Student: The target is a DUF4351 domain-containing protein from Cyanophyceae.

Target sequence: MLPEESKFIMRLAPLYEQDREKAIQQEEAIGLQQGEANLLLRLLNRRFSQLPSHITETIQKLTVEQLEDLGEALLDFKSQADLINWLNQA

Starting minibinder sequence: NPSDNKELIEWIRIRGEKIKEYGRKIYDNKEAQAGSEEEKKEVREEEEKHENRIQRIIDRLIEEIKQ

In silico complex, binder last:
Amino acid sequence: MLPEESKFIMRLAPLYEQDREKAIQQEEAIGLQQGEANLLLRLLNRRFSQLPSHITETIQKLTVEQLEDLGEALLDFKSQADLINWLNQA
Amino acid sequence: NPSDNKELIEWIRIRGEKIKEYGRKIYDNKEAQAGSEEEKKEVREEEEKHENRIQRIIDRLIEEIKQ
């Protein structure tokens, strides 16, 4: 590698690495959110039968904080109506 | 259904560990980008809170399944 090419690569590598790290971080955040949503959906479908698709879609779009709030609340739910009421207030 | 419960409990444990693994990667990146020791401390506290909350949710769900 020529000295000028090495200098040029050294200038550009930090920008490339920053973009790659941002993409990795976005994938990790998506993985976290999807993992939590899938965990709760499997348990809710077990407890209350198959949820309507619009409720499933709503849960899949919740933030991580909302999903964790739901995870703590769901043990007190007695029916699907409790879930729906909770989602309407979240 | 006892065999379904054992499979579900194992799935919950595995999924819970995966969720915490994603969280650790996110918080490791946040800590690495923090500009001060106070910011790093806040990130580590936030990570601990998140992991404890996930573990609490998992433990309560497993307890309910076991009755």

Tutor: All structures and binding effects here come from computed models of the complex, not from measurements.

Student: What happens on changing the binder's arginine 53 to isoleucine?

Tutor: Arg53, on helix 2, forms salt bridges with the target's Glu68, Asp69 and Glu72. The design is predicted to bind more weakly than the start, which remains our reference for comparison. No reliable pose emerges, but isoleucine has no charge to offer this acidic patch, which probably explains the loss.

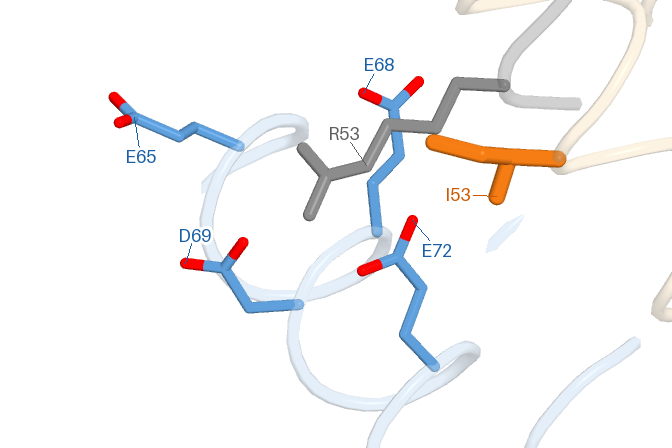
Arginine 53 to isoleucine, with the old side chain gray, the new one orange, and target Glu65, Glu68, Asp69 and Glu72 blue. In every panel, a dashed line is a polar contact in that particular model; some don't hold up in repeat predictions, and the text doesn't count them.

Student: What about isoleucine 12 to valine together with isoleucine 54 to tyrosine?

Tutor: Ile12, on helix 1, rests against target Leu39 and Leu43, while Ile54, on helix 2, meets target Glu68. The pair is predicted to diminish binding, and the binder's placement is uncertain. Valine may cover the leucines less well, or tyrosine may fit poorly; their effects cannot be separated.

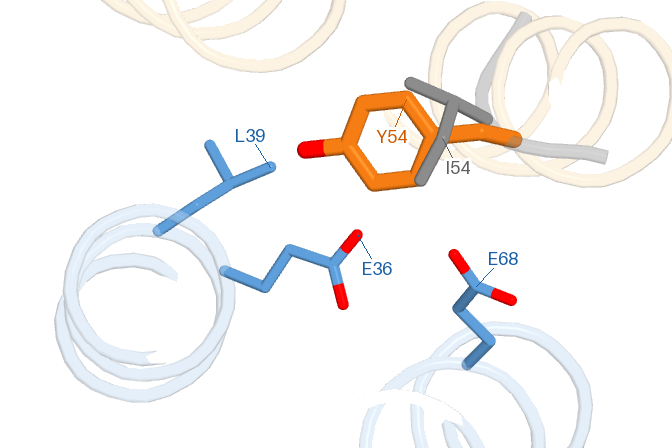
Isoleucine 54 to tyrosine, near target Glu36, Leu39 and Glu68.

Student: And tyrosine 22 to isoleucine with histidine 50 to arginine?

Tutor: Tyr22, on helix 1, lies over target Glu28, Gly31 and Leu32. His50, on helix 2, touches that same leucine and hydrogen-bonds to target Glu36 and Glu68. This design is predicted to bind more weakly. Losing the broad tyrosine ring could matter, but with two replacements and no dependable pose, the cause stays open.

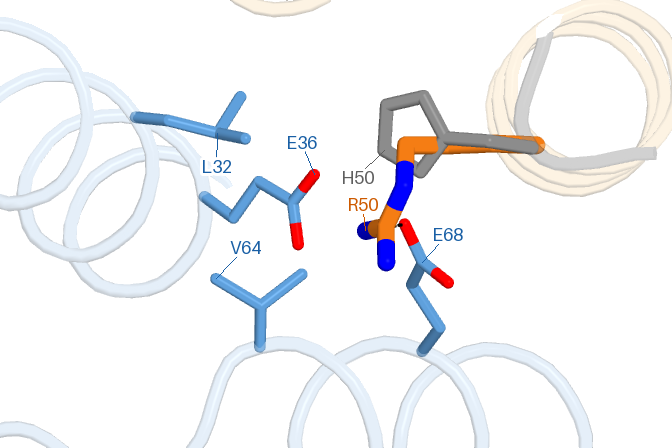
Histidine 50 to arginine, among target Leu32, Glu36, Val64 and Glu68.

Student: How does arginine 53 to histidine fare?

Tutor: This again removes the arginine that pairs with target Glu68, Asp69 and Glu72, and it is predicted to diminish binding. The new contacts are unresolved. Histidine is shorter and mostly neutral, so both replacements here suggest a need for reach and positive charge.

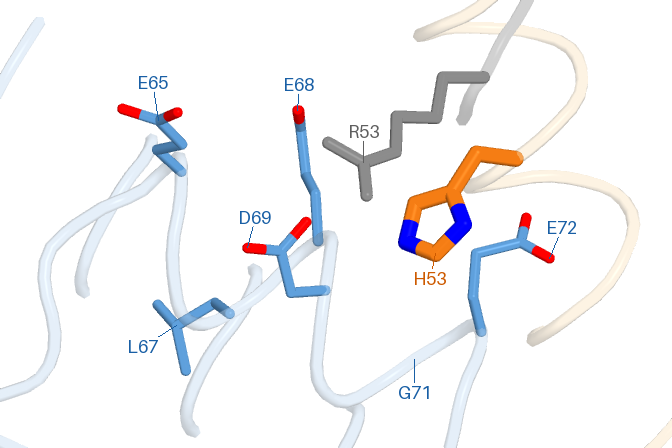
Arginine 53 to histidine, facing target Glu68, Asp69 and Glu72.

Student: What does isoleucine 65 to aspartate do?

Tutor: Ile65, near the end of helix 2, only grazes target Leu43 and Arg46. The design is predicted to bind far more weakly, with no trustworthy pose. Such light contacts do not explain so large an effect. Perhaps aspartate destabilizes the helix or puts charge too near a hydrophobic surface.

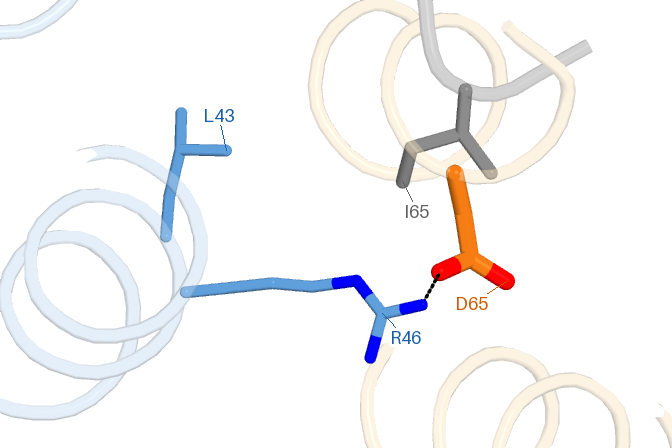
Isoleucine 65 to aspartate, beside target Leu43 and Arg46.

Student: Suppose we combine asparagine 29 to arginine with arginine 56 to asparagine?

Tutor: Asn29, on helix 1, touches target Gln25 and hydrogen-bonds to Glu28. The binder's Arg56, on helix 2, has a salt bridge to target Glu72. Together the replacements are predicted to boost binding greatly, and both enter the reference. Arg29 keeps the Gln25 contact and forms a salt bridge with Glu28, while Asn56 has no lasting contact with the target. The new charge pair is a plausible source of the gain, although neither replacement appears alone.

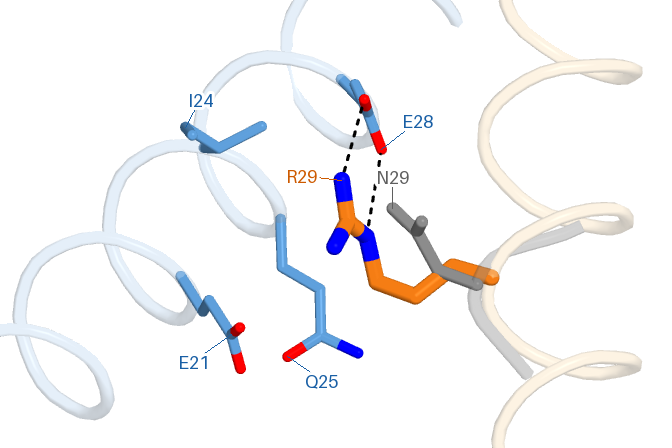
Asparagine 29 to arginine, with target Glu21, Ile24, Gln25 and Glu28.

Student: On that reference, what about leucine 61 to isoleucine?

Tutor: Leu61, on helix 2, sits against target Leu39, Leu43 and Leu74. The design is predicted to bind more tightly and becomes the reference. Ile61 touches target Leu43 and Leu75. The contacts alone do not explain the gain, though a differently branched side chain may fit this leucine cluster better.

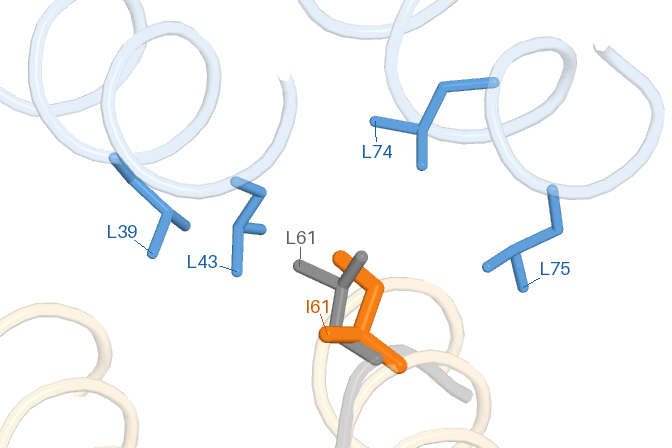
Leucine 61 to isoleucine, among target Leu39, Leu43, Leu74 and Leu75.

Student: What follows from tyrosine 22 to histidine plus isoleucine 54 to arginine?

Tutor: Tyr22 covers target Glu28, Gly31 and Leu32, and Ile54 leans on target Glu68. The combination is predicted to diminish binding. His22 still touches Gly31 and Leu32 and hydrogen-bonds to the target backbone at Glu28 and Leu32, while Arg54 forms a salt bridge with target Glu36. Neighboring contacts shift too, with binder Lys25 leaving target Glu28. The new polar bonds may not repay the cost of shedding water.

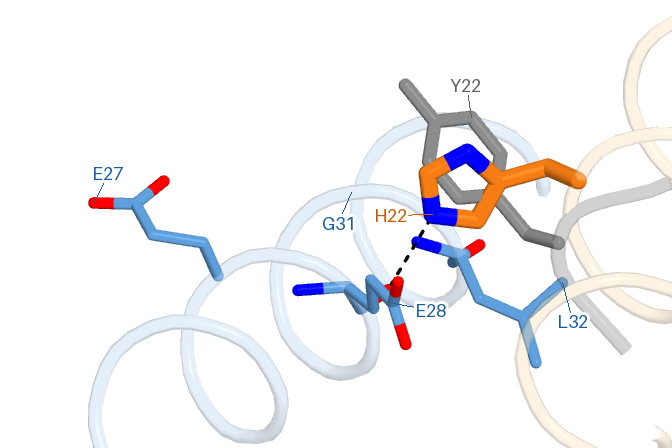
Tyrosine 22 to histidine, over target Glu27, Glu28, Gly31 and Leu32.

Student: And tyrosine 22 to arginine by itself?

Tutor: That takes away the ring lying across target Glu28, Gly31 and Leu32. This design is predicted to bind much more weakly and cannot be placed with confidence. Glycine leaves a shallow spot on the target helix, which probably suits a flat ring better than a flexible, charged chain, even with glutamates nearby.

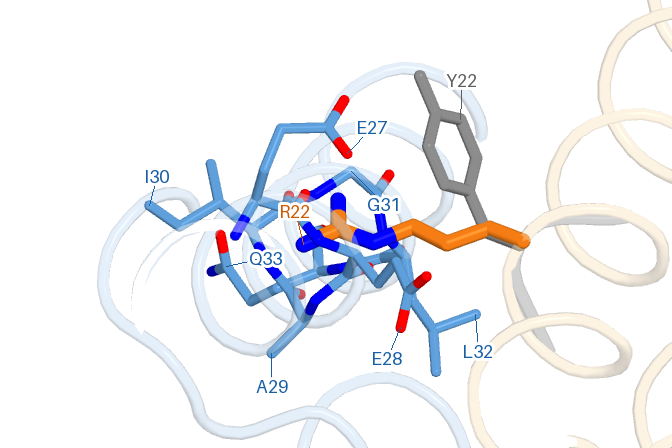
Tyrosine 22 to arginine, laid onto the earlier design's pose near target Glu28, Gly31 and Leu32.

Student: How about lysine 25 to tyrosine?

Tutor: Lys25, on helix 1, rests against target Glu28. The replacement is predicted to diminish binding. Tyr25 keeps that contact, but binder Arg29 loses one with target Ile24. Removing a positive charge near an acidic stretch may contribute, though the contacts give no clear answer.

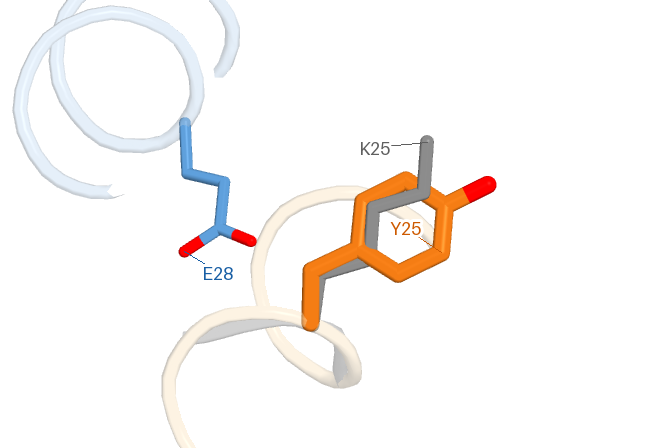
Lysine 25 to tyrosine, next to target Glu28.

Student: What is the effect of isoleucine 54 to asparagine?

Tutor: Ile54 contacts target Glu68 in the reference. With asparagine, the design is predicted to bind far more weakly. Asn54 hardly reaches target Glu36, and binder Ile19 shifts from target Leu39 to Leu32. A small polar side chain probably leaves this part of the interface underfilled.

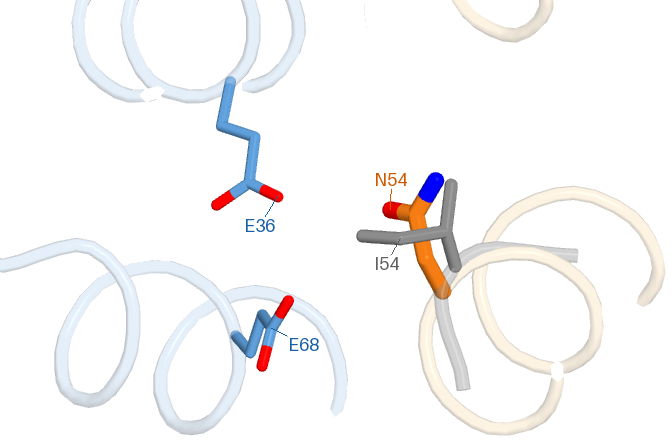
Isoleucine 54 to asparagine, with target Glu36 and Glu68.

Student: What if tryptophan 11 to tyrosine comes with lysine 25 to arginine?

Tutor: Trp11, on helix 1, spans target Leu39 and Arg42, and Lys25 meets target Glu28. These replacements are predicted to diminish binding sharply. Arg25 still touches Glu28, but Tyr11 retains only Arg42, and binder Ile12 loses target Leu43. Poorer coverage of the leucines is a likely reason, though the blame cannot go to either replacement alone.

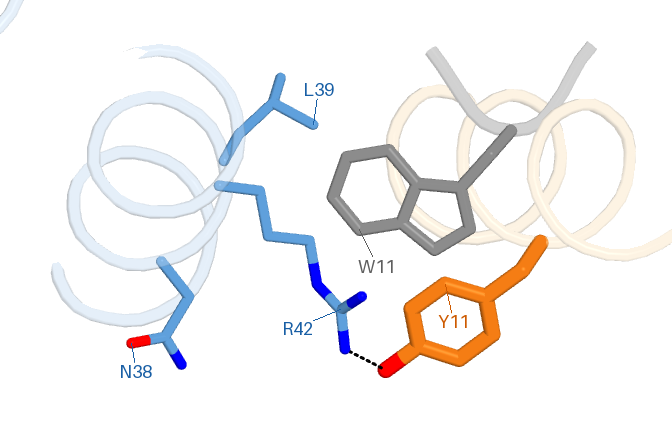
Tryptophan 11 to tyrosine, beside target Asn38, Leu39 and Arg42.

Student: Where does isoleucine 57 to lysine lead?

Tutor: Ile57, on helix 2, nestles against target Glu68, Gly71 and Glu72. The design is predicted to bind more weakly. The binder adopts a different pose, in which Lys57 touches target Leu75 and forms a salt bridge with Asp76. The surface around Gly71 seems to prefer a nonpolar partner despite its acidic border.

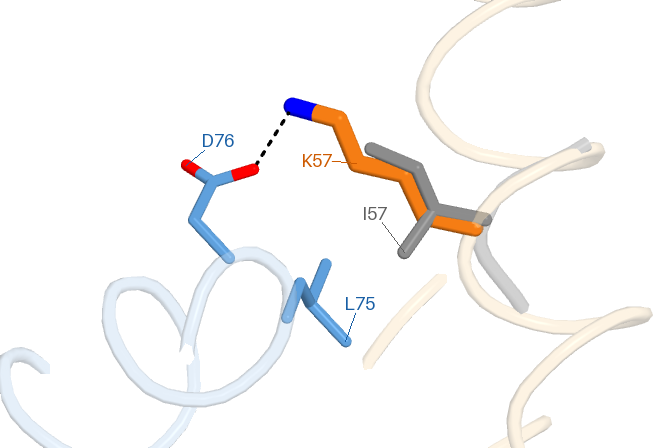
Isoleucine 57 to lysine, with the old binder laid onto the new pose near target Leu75 and Asp76.

Student: And isoleucine 26 to asparagine?

Tutor: Ile26, on helix 1, lies against target Glu28 and Leu32. This replacement is predicted to diminish binding greatly. Asn26 keeps Glu28 and hydrogen-bonds to the backbone of target Ala29, but no longer touches Leu32. The hydrogen bond apparently cannot make up for the lost hydrophobic contact.

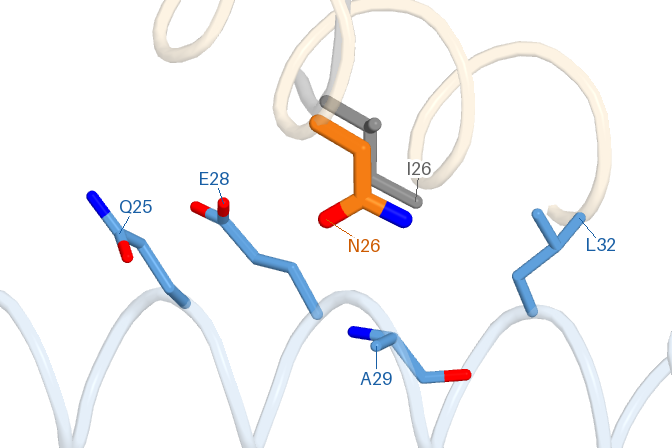
Isoleucine 26 to asparagine, near target Gln25, Glu28, Ala29 and Leu32.

Student: What happens with isoleucine 54 to phenylalanine?

Tutor: Ile54 still rests on target Glu68. The design is predicted to bind more tightly, so Phe54 joins the reference. Its ring lies against target Glu36, and binder Ile58 now reaches target Leu39, while binder Ile12 and Ile61 lose target Leu39 and Leu75, respectively. A large nonpolar ring may fill this space better. The similar tyrosine fares differently, but it carries a hydroxyl and comes with a second replacement on an earlier reference.

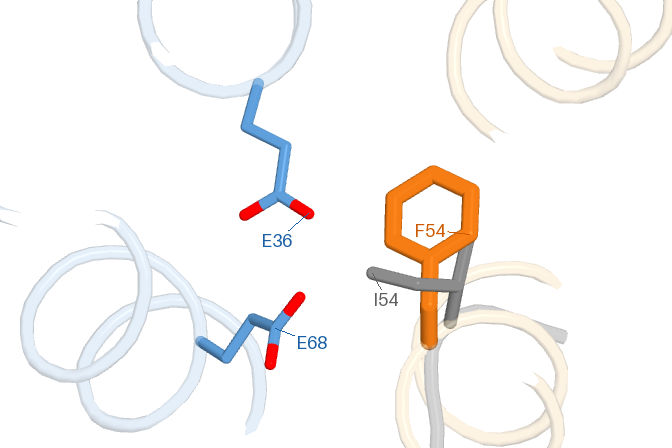
Isoleucine 54 to phenylalanine, with target Glu36 and Glu68.

Student: What about phenylalanine 54 to glycine together with isoleucine 57 to asparagine?

Tutor: Phe54 contacts target Glu36, and Ile57 covers target Glu68, Gly71 and Glu72. This design is predicted to bind much more weakly. Gly54 scarcely meets Glu68, and binder Ile58 loses target Leu39. Asn57 stays against Gly71 and Glu72 and hydrogen-bonds to the Glu68 backbone. Both replacements remove hydrophobic bulk, and glycine may also loosen the helix, so either could be responsible.

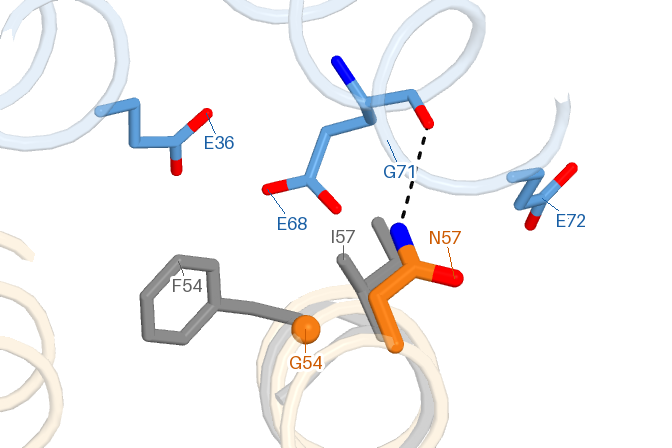
Phenylalanine 54 to glycine and isoleucine 57 to asparagine, facing target Glu36, Glu68, Gly71 and Glu72.

Student: How does histidine 50 to serine fare?

Tutor: In the reference, His50 touches and hydrogen-bonds to target Glu68. Predicted binding is about the same with serine, and the reference keeps histidine. Ser50 makes no persistent target contact, which suggests that the hydrogen bond adds little here.

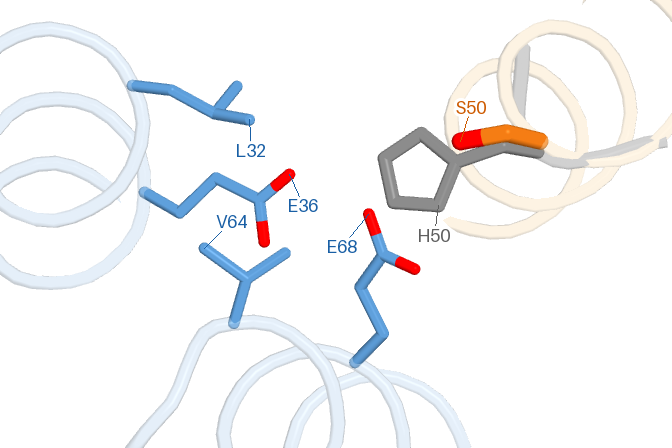
Histidine 50 to serine, among target Leu32, Glu36, Val64 and Glu68.

Student: Which design comes out best overall?

Tutor: The one carrying asparagine 29 to arginine, isoleucine 54 to phenylalanine, arginine 56 to asparagine and leucine 61 to isoleucine. It is predicted to bind far more tightly than the start, with a confidently modelled interface.

Its sequence: NPSDNKELIEWIRIRGEKIKEYGRKIYDRKEAQAGSEEEKKEVREEEEKHENRFQNIIDRIIEEIKQ

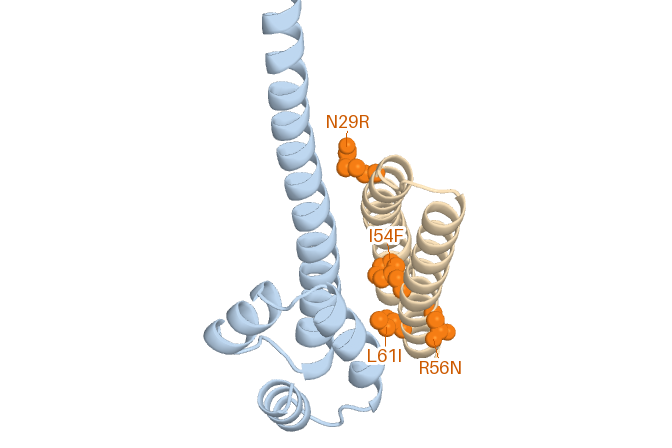
The whole final complex, with the target pale blue, the binder pale orange, and side chains that differ from the start as orange spheres.

Student: So what does this target want from a binder?

Tutor: The predictions favor two helices with a largely hydrophobic face. On binder helix 1, that means large rings at Trp11 and Tyr22 and nonpolar side chains at Ile12 and Ile26, covering the target's leucines and Gly31. On helix 2, they favor a nonpolar ring at Phe54 and isoleucines at 57, 61 and 65. They also favor long, positive side chains at the acidic patches: binder Arg53 for target Glu68, Asp69 and Glu72, and binder Arg29 for target Glu21 and Glu28, with lysine kept at binder position 25. The case for positions 11, 12 and 29 rests on paired replacements, while the contacts from positions 50 and 56 appear dispensable.

The predictions disfavor shrinking the hydrophobic side chains or exchanging them for polar or charged ones, even when the exchange adds a hydrogen bond or salt bridge.